# Varying a nanobody against a DUF3253 protein

The target is a DUF3253 domain-containing protein from Maricaulaceae.

Target sequence: MSEDVIETAILSLVEQRGPDKSICPSEAAREVFPEDFQSRMRHVRNAAIHLARQGKIVILRKGKPVDPENFKGVYRLAKAPEASAPEGDG

Starting nanobody, numbered sequentially along the chain: QLQLVESGGGLVQAGGSMRLSCAASGSISGYLMGWHRQAPGKQRELVAAILRDVTTYDDSVKGRFTISRDNTKNTVYLQMNSLKVEDTAVYYCARGGPLSPDNPYYWGQGTQVTVSS

The two are predicted to dock like this:
Amino acid sequence: MSEDVIETAILSLVEQRGPDKSICPSEAAREVFPEDFQSRMRHVRNAAIHLARQGKIVILRKGKPVDPENFKGVYRLAKAPEASAPEGDG
Amino acid sequence: QLQLVESGGGLVQAGGSMRLSCAASGSISGYLMGWHRQAPGKQRELVAAILRDVTTYDDSVKGRFTISRDNTKNTVYLQMNSLKVEDTAVYYCARGGPLSPDNPYYWGQGTQVTVSS
Repeated sequence: MSEDVIETAILSLVEQRGPDKSICPSEAAREVFPEDFQSRMRHVRNAAIHLARQGKIVILRKGKPVDPENFKGVYRLAKAPEASAPEGDG
Repeated sequence: QLQLVESGGGLVQAGGSMRLSCAASGSISGYLMGWHRQAPGKQRELVAAILRDVTTYDDSVKGRFTISRDNTKNTVYLQMNSLKVEDTAVYYCARGGPLSPDNPYYWGQGTQVTVSS
């Protein structure tokens, strides 16, 4: 519930940016929390993980997808690729 | 220039309820609408926000506060229940983007909410 607006902001921003580019998670944070976004970055991270688990976005480090269950450090967010859409398991 | 006018603030006993309203002079449809608060000596912080039909709440108000909106009246509401002394603050209505880094944030004048023990 509490991350739903953040998830919506992430999805809108990655869609605007396009499939070949990424956003910094602080871009989503600044839209929702214009004056205290730094203290809210944990919420943004949780929203990103939730979206990545659903396959709606990809979490990137140094331009490479990472496991949303196990990553540390600076990351970026991108629209999930659709080229492998017929996969049944995953 | 968009104008936001808050109303409904005042003095309330702890455990009580209060409803804030924010009337916008223009459309709120498709915009991120939010309630923020600033307690004495603290930064102004987001309390609740709504984008389309999706809402978010600060952890300190979850289960007690409900944000809603009426796009036909260009009005946003904050229903505050089970109020605590620590909810005392000036509450501001805000309209954020559409989601774009260059869109301005608009702020209301604020309404004082004081919760007495």

All structures and outcomes here are computed predictions, and none has been measured.

## 1. V54Y

Once V54Y is made, the predicted interaction with the target is weakened. In the binder's CDR2, Val54 only grazes the target's helical Thr8. With tyrosine there, the nanobody cannot be placed reliably, so crowding by the ring is only a possible explanation. The starting design remains the parent, the best design so far and the basis for the next trial.

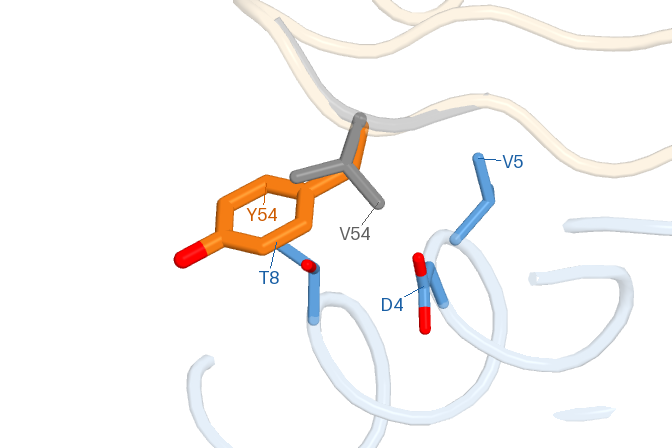
V54Y laid onto the parent's pose, with the old side chain gray, the new one orange, and target Asp4, Val5 and Thr8 blue. Here and below, any dashes link polar atoms that lie close in one sampled model; the text counts only contacts that most of the models share.

## 2. S100Y

For the S100Y variant, the predicted verdict is an equivalent binder. Ser100 in CDR3 has no consistent partner on the target, and tyrosine merely brushes target Gln16. Binder Leu51 gains packing against target Ala9, but with no clear overall benefit, and serine stays.

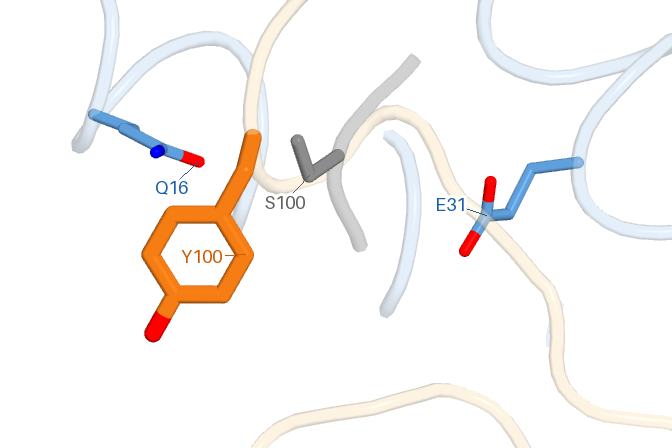
S100Y with target Gln16 and Glu31.

## 3. T56S

The T56S mutant is predicted to bind far more tightly than the parent. Thr56 in CDR2 rests against target Val5, and serine keeps that contact while adding a hydrogen bond to the backbone of target Ser2. Binder Leu32, Leu46 and Ala49 also gain packing against target Val32, Met1 and Val5, respectively. Removing threonine's branching methyl group may let the surfaces settle together. T56S is carried forward.

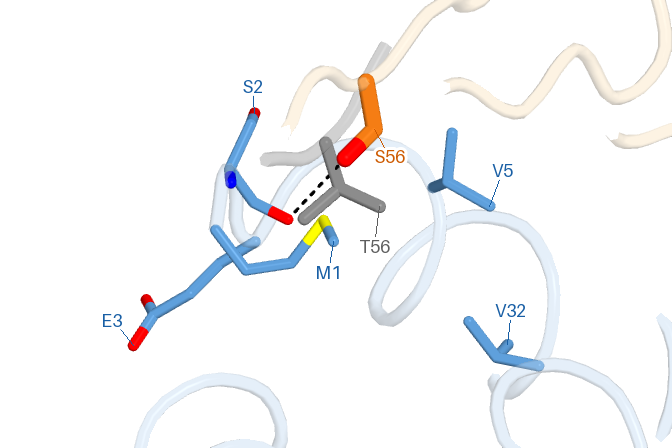
T56S with target Met1, Ser2, Glu3, Val5 and Val32.

## 4. P98N and L99S

Should P98N and L99S be made together, recognition of the target is expected to improve. In CDR3, Pro98 only skims target Gln16 and Glu31, whereas Asn98 packs against Gln16 and hydrogen-bonds to Glu31 through its backbone. Ser99 retains leucine's backbone bond to target Glu31, but trades packing there for packing and a hydrogen bond with target Glu27.

Binder Gly97 and Leu32 also gain contacts with target Glu31, and binder Val54 settles against target Thr8. Extra hydrogen-bond donors plausibly suit the two glutamates, although neither mutation can take the credit alone. Both enter the parent.

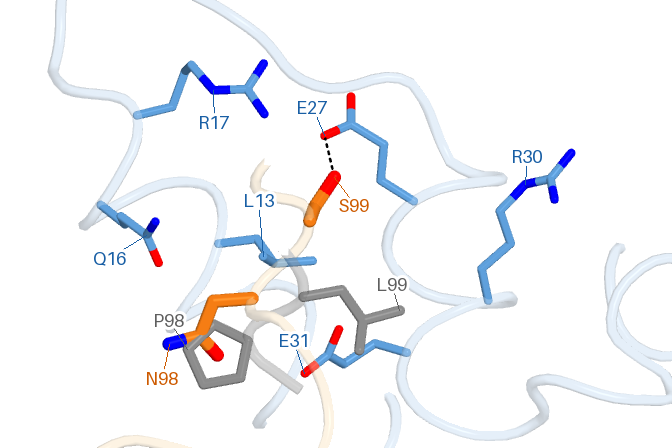
P98N and L99S with target Leu13, Gln16, Arg17, Glu27, Arg30 and Glu31.

## 5. N98L

The predicted affinity conferred by N98L roughly equals that of the parent. Leucine keeps both the packing against target Gln16 and the backbone hydrogen bond to target Glu31, suggesting that asparagine's side-chain amide is dispensable. Binder Ser56 loses a hydrogen bond to target Ser2 at no evident cost. The parent keeps Asn98.

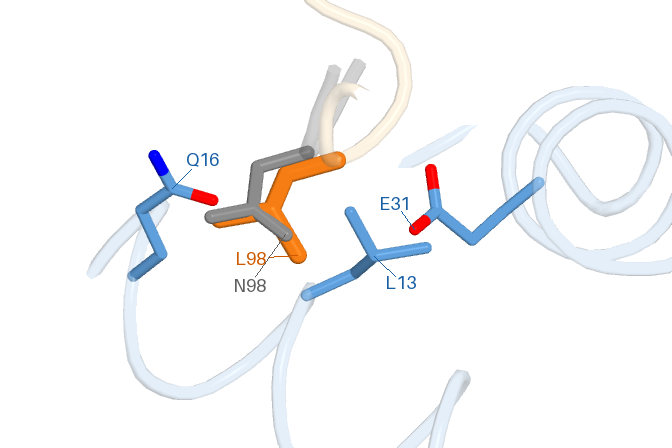
N98L with target Leu13, Gln16 and Glu31.

## 6. G96F

Once G96F is made, the modelled interaction is severely undermined. Gly96 in CDR3 lies just within reach of target Glu31, and the phenylalanine variant has no dependable binding arrangement. The loop may favor glycine's small size or backbone freedom, but there are no new contacts to confirm this. The mutation is dropped.

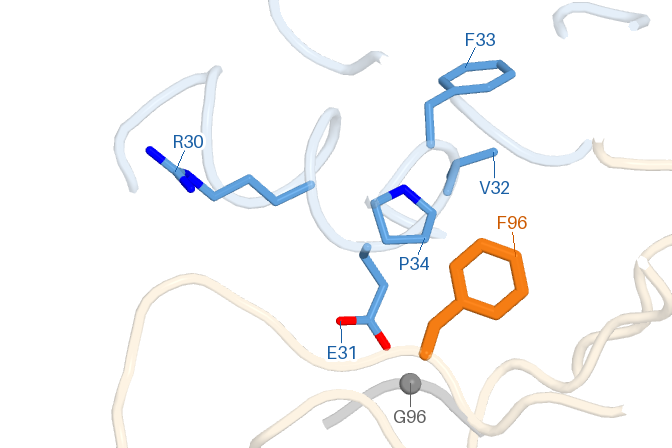
G96F laid onto the parent's pose, with target Arg30 through Pro34.

## 7. Y57D and N98D

For the variant combining Y57D and N98D, the predicted verdict is a greatly impaired binder. In the parent, Tyr57 of CDR2 lightly touches target Met1 and Ser2, while binder Asn98 engages target Gln16 and Glu31. The double mutant cannot be positioned with confidence. Added negative charge may be unwelcome near this acidic surface, though either mutation could be responsible. Neither is kept.

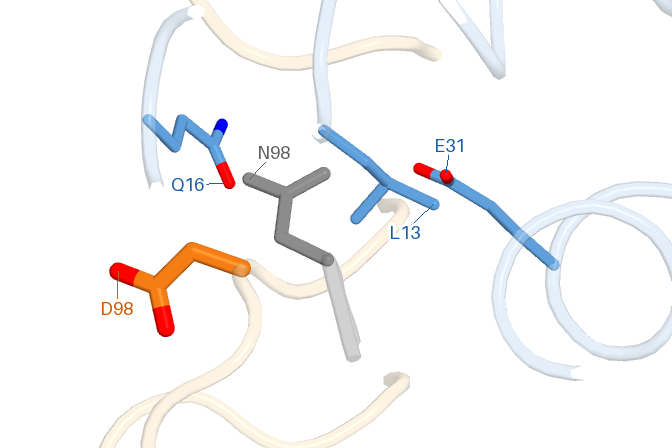
N98D with target Leu13, Gln16 and Glu31.

## 8. G97D

The G97D mutant is expected to bind far less tightly than the parent. Binder Gly97 hydrogen-bonds through its backbone to target Glu31, and with aspartate no reliable complex emerges. A carboxylate so near that glutamate could be repelled, or a side chain could distort the loop. Glycine stays.

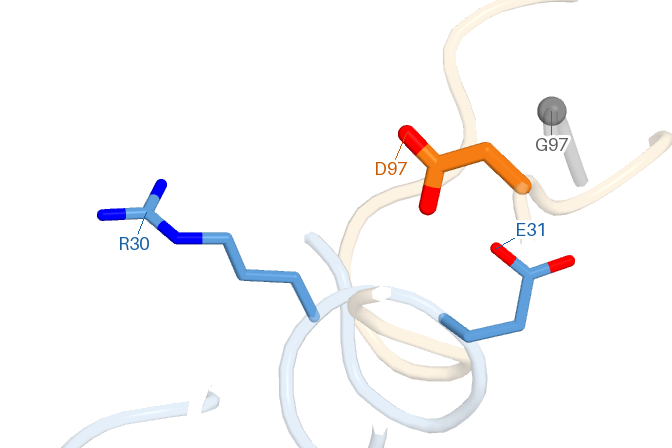
G97D laid onto the parent's pose, with target Arg30 and Glu31.

## 9. V54A

Should V54A be made, recognition is predicted to deteriorate sharply. Binder Val54 lies against target Asp4 and Thr8. Alanine still reaches both, as well as target Val5, while binder Ser56 loses a hydrogen bond to target Ser2. That bond also disappears harmlessly with N98L, so the contacts do not account for so large a drop. Alanine may simply fill the space less well, and valine is retained.

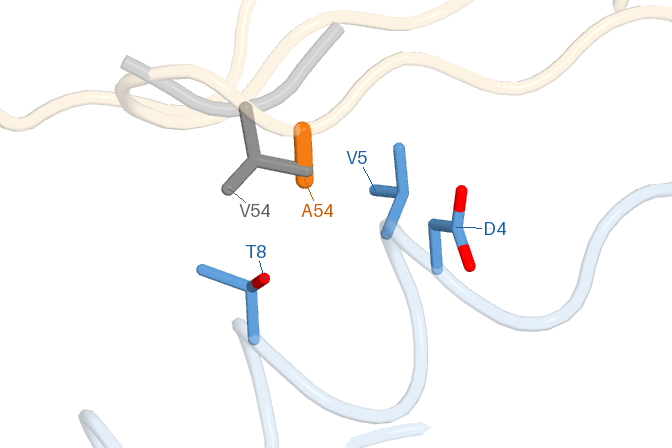
V54A with target Asp4, Val5 and Thr8.

## 10. S56Y

The computed affinity conferred by S56Y exceeds that of the parent. Tyrosine gives up serine's hydrogen bonding to target Ser2, keeps the contact with target Val5 and reaches target Phe33. The nanobody shifts, and its framework residues His36 and Gln43 form hydrogen bonds with target Glu35, the latter to its backbone. Binder Leu46 and Trp107 lose their packing against target Met1 and Glu35, respectively.

Covering a hydrophobic patch with an aromatic ring, together with the new framework contacts, seems to outweigh the losses. The earlier gain from serine therefore does not mean that this position must be small. Tyr56 joins the parent.

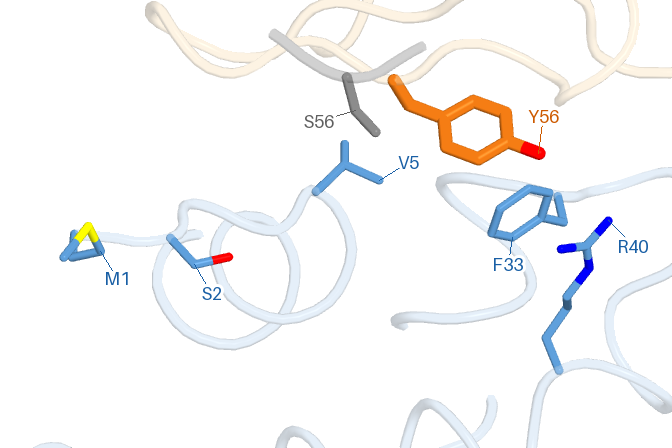
S56Y with target Met1, Ser2, Val5, Phe33 and Arg40.

## 11. S99V

Once S99V is made, the predicted interaction is weakened. Valine still packs against target Glu27 but has no hydroxyl to reproduce serine's hydrogen bond, and binder Leu32 loses its packing against target Glu31. The likely cost is leaving a carboxylate beside a nonpolar group in place of a donor. Ser99 stays.

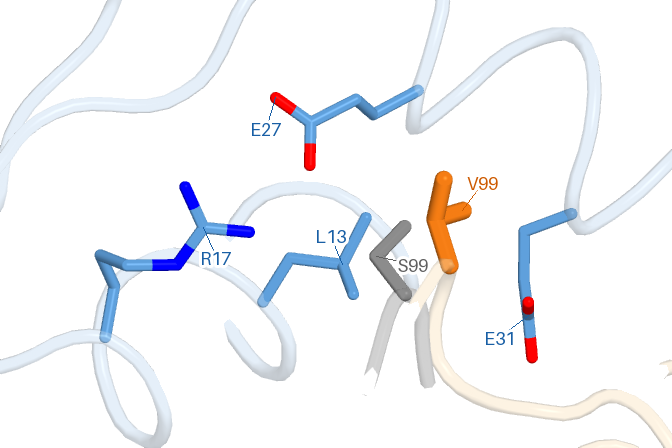
S99V with target Leu13, Arg17, Glu27 and Glu31.

## 12. S100A

The computed verdict on S100A is a binder on a par with the parent. Neither serine nor alanine makes a lasting contact with the target. Together with the tyrosine result, this suggests that binder position 100 tolerates quite different sizes. The parent is unchanged.

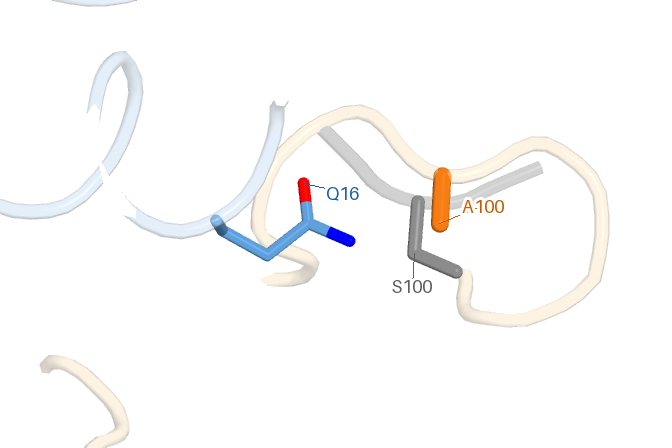
S100A with target Gln16.

## 13. Y105F

The Y105F mutant is predicted to bind about as well as the parent. Tyr105 in CDR3 packs against target Glu31 and Pro34 and hydrogen-bonds to the Glu31 backbone, while phenylalanine keeps only the packing. Elsewhere, binder Asn98 gains contact with target Gln16, and binder Leu32 loses it with Glu31. The hydroxyl appears dispensable, but removing it brings no advantage, so Tyr105 remains.

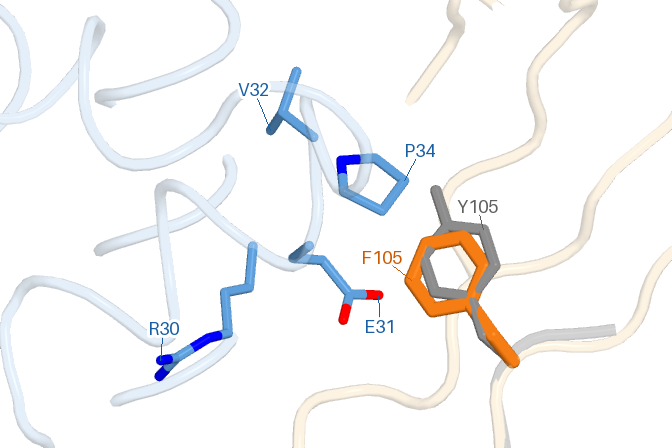
Y105F with target Arg30, Glu31, Val32 and Pro34.

## 14. D53K and Y56N

Should D53K and Y56N be made together, predicted recognition deteriorates greatly. In CDR2, Asp53 has no stable target contact, whereas Tyr56 covers target Val5 and Phe33. The variant finds no trustworthy placement. Losing the ring is a plausible cause, but the charge reversal at position 53 cannot be excluded. Both mutations are discarded.

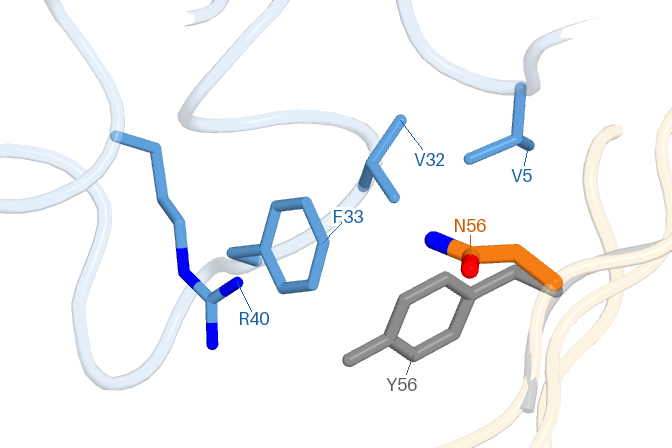
Y56N laid onto the parent's pose, with target Val5, Val32, Phe33 and Arg40.

## 15. G96H and Y105L

The modelled affinity conferred by G96H with Y105L trails that of the parent. Where binder Gly96 only grazes target Glu31, histidine hydrogen-bonds to the backbones of target Glu31 and Val32 and packs against Pro34. Binder Leu105 still meets Pro34 but loses tyrosine's contacts with Glu31.

Binder Leu32, Gln43 and Val54 also lose contacts with target Glu31, Glu35 and Thr8, respectively. The new hydrogen bonds apparently fail to repay these scattered losses, though the effects of the two mutations cannot be separated. Neither is adopted.

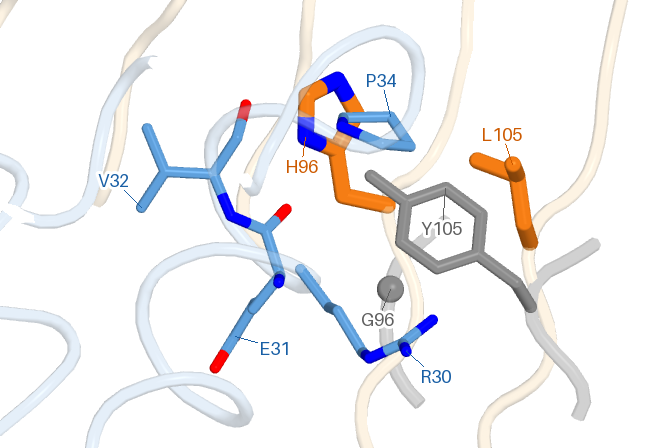
G96H and Y105L with target Arg30, Glu31, Val32 and Pro34.

## 16. V54K

Once V54K is made, the interaction is predicted to weaken. In this parent, Val54 packs against target Glu3, Asp4, Val5 and Thr8. Lysine keeps all but Glu3 and forms no salt bridge, despite its acidic neighbors. Binder Arg52 gains packing against target Thr8 and binder Ser99 a backbone bond to target Glu31, while binder Leu32 loses its Glu31 contact. A compact fit seems to count for more here than complementary charge, and valine stays.

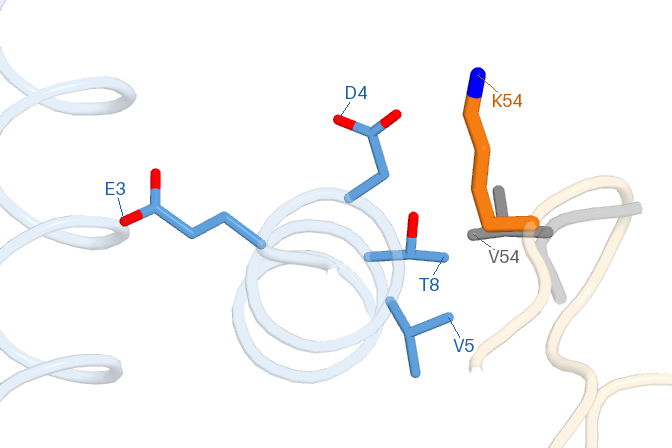
V54K with target Glu3, Asp4, Val5 and Thr8.

## What the predictions favor

The best design is the parent established in trial 10, which differs from the start by T56Y, P98N and L99S. It is predicted to bind far better than the starting nanobody, and its interface is modelled with confidence.

Final sequence: QLQLVESGGGLVQAGGSMRLSCAASGSISGYLMGWHRQAPGKQRELVAAILRDVTYYDDSVKGRFTISRDNTKNTVYLQMNSLKVEDTAVYYCARGGNSSPDNPYYWGQGTQVTVSS

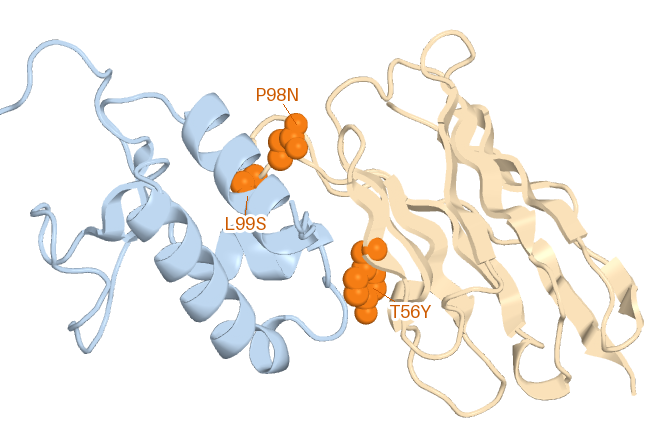
The whole final complex, with the target pale blue, the binder pale orange and the side chains that differ from the start as orange spheres.

In CDR2, the predictions favor well-fitted hydrophobic side chains. Binder Leu51 meets target Thr8 and Ala9, and valine at binder position 54 outperforms alanine, tyrosine and lysine. At binder position 56, the best option tried is tyrosine, which spans target Val5 and Phe33.

In CDR3, they favor hydrogen-bond donors facing the target's helical glutamates: the Ser99 hydroxyl for Glu27 and the Gly97 backbone for Glu31. Glycine is preferred at binder positions 96 and 97, and either tyrosine or phenylalanine at 105 serves to cover target Glu31 and Pro34. Binder position 98 accepts asparagine or leucine, and position 100 tolerates both replacements tried.

The rest of the modelled interface comes from residues that these trials leave untested. Binder Leu32 and Leu46 meet target Val32, and binder Trp107 rests against target Pro34. Framework residues His36, Gln43 and Arg44 hold target Glu35 through hydrogen bonds and a salt bridge.

The predictions argue against phenylalanine at binder position 96, aspartate at 97 and valine at 99. Acidic residues at 57 and 98, lysine at 53, histidine at 96 and removal of the rings at 56 and 105 also warrant caution, although that evidence comes only from paired mutations.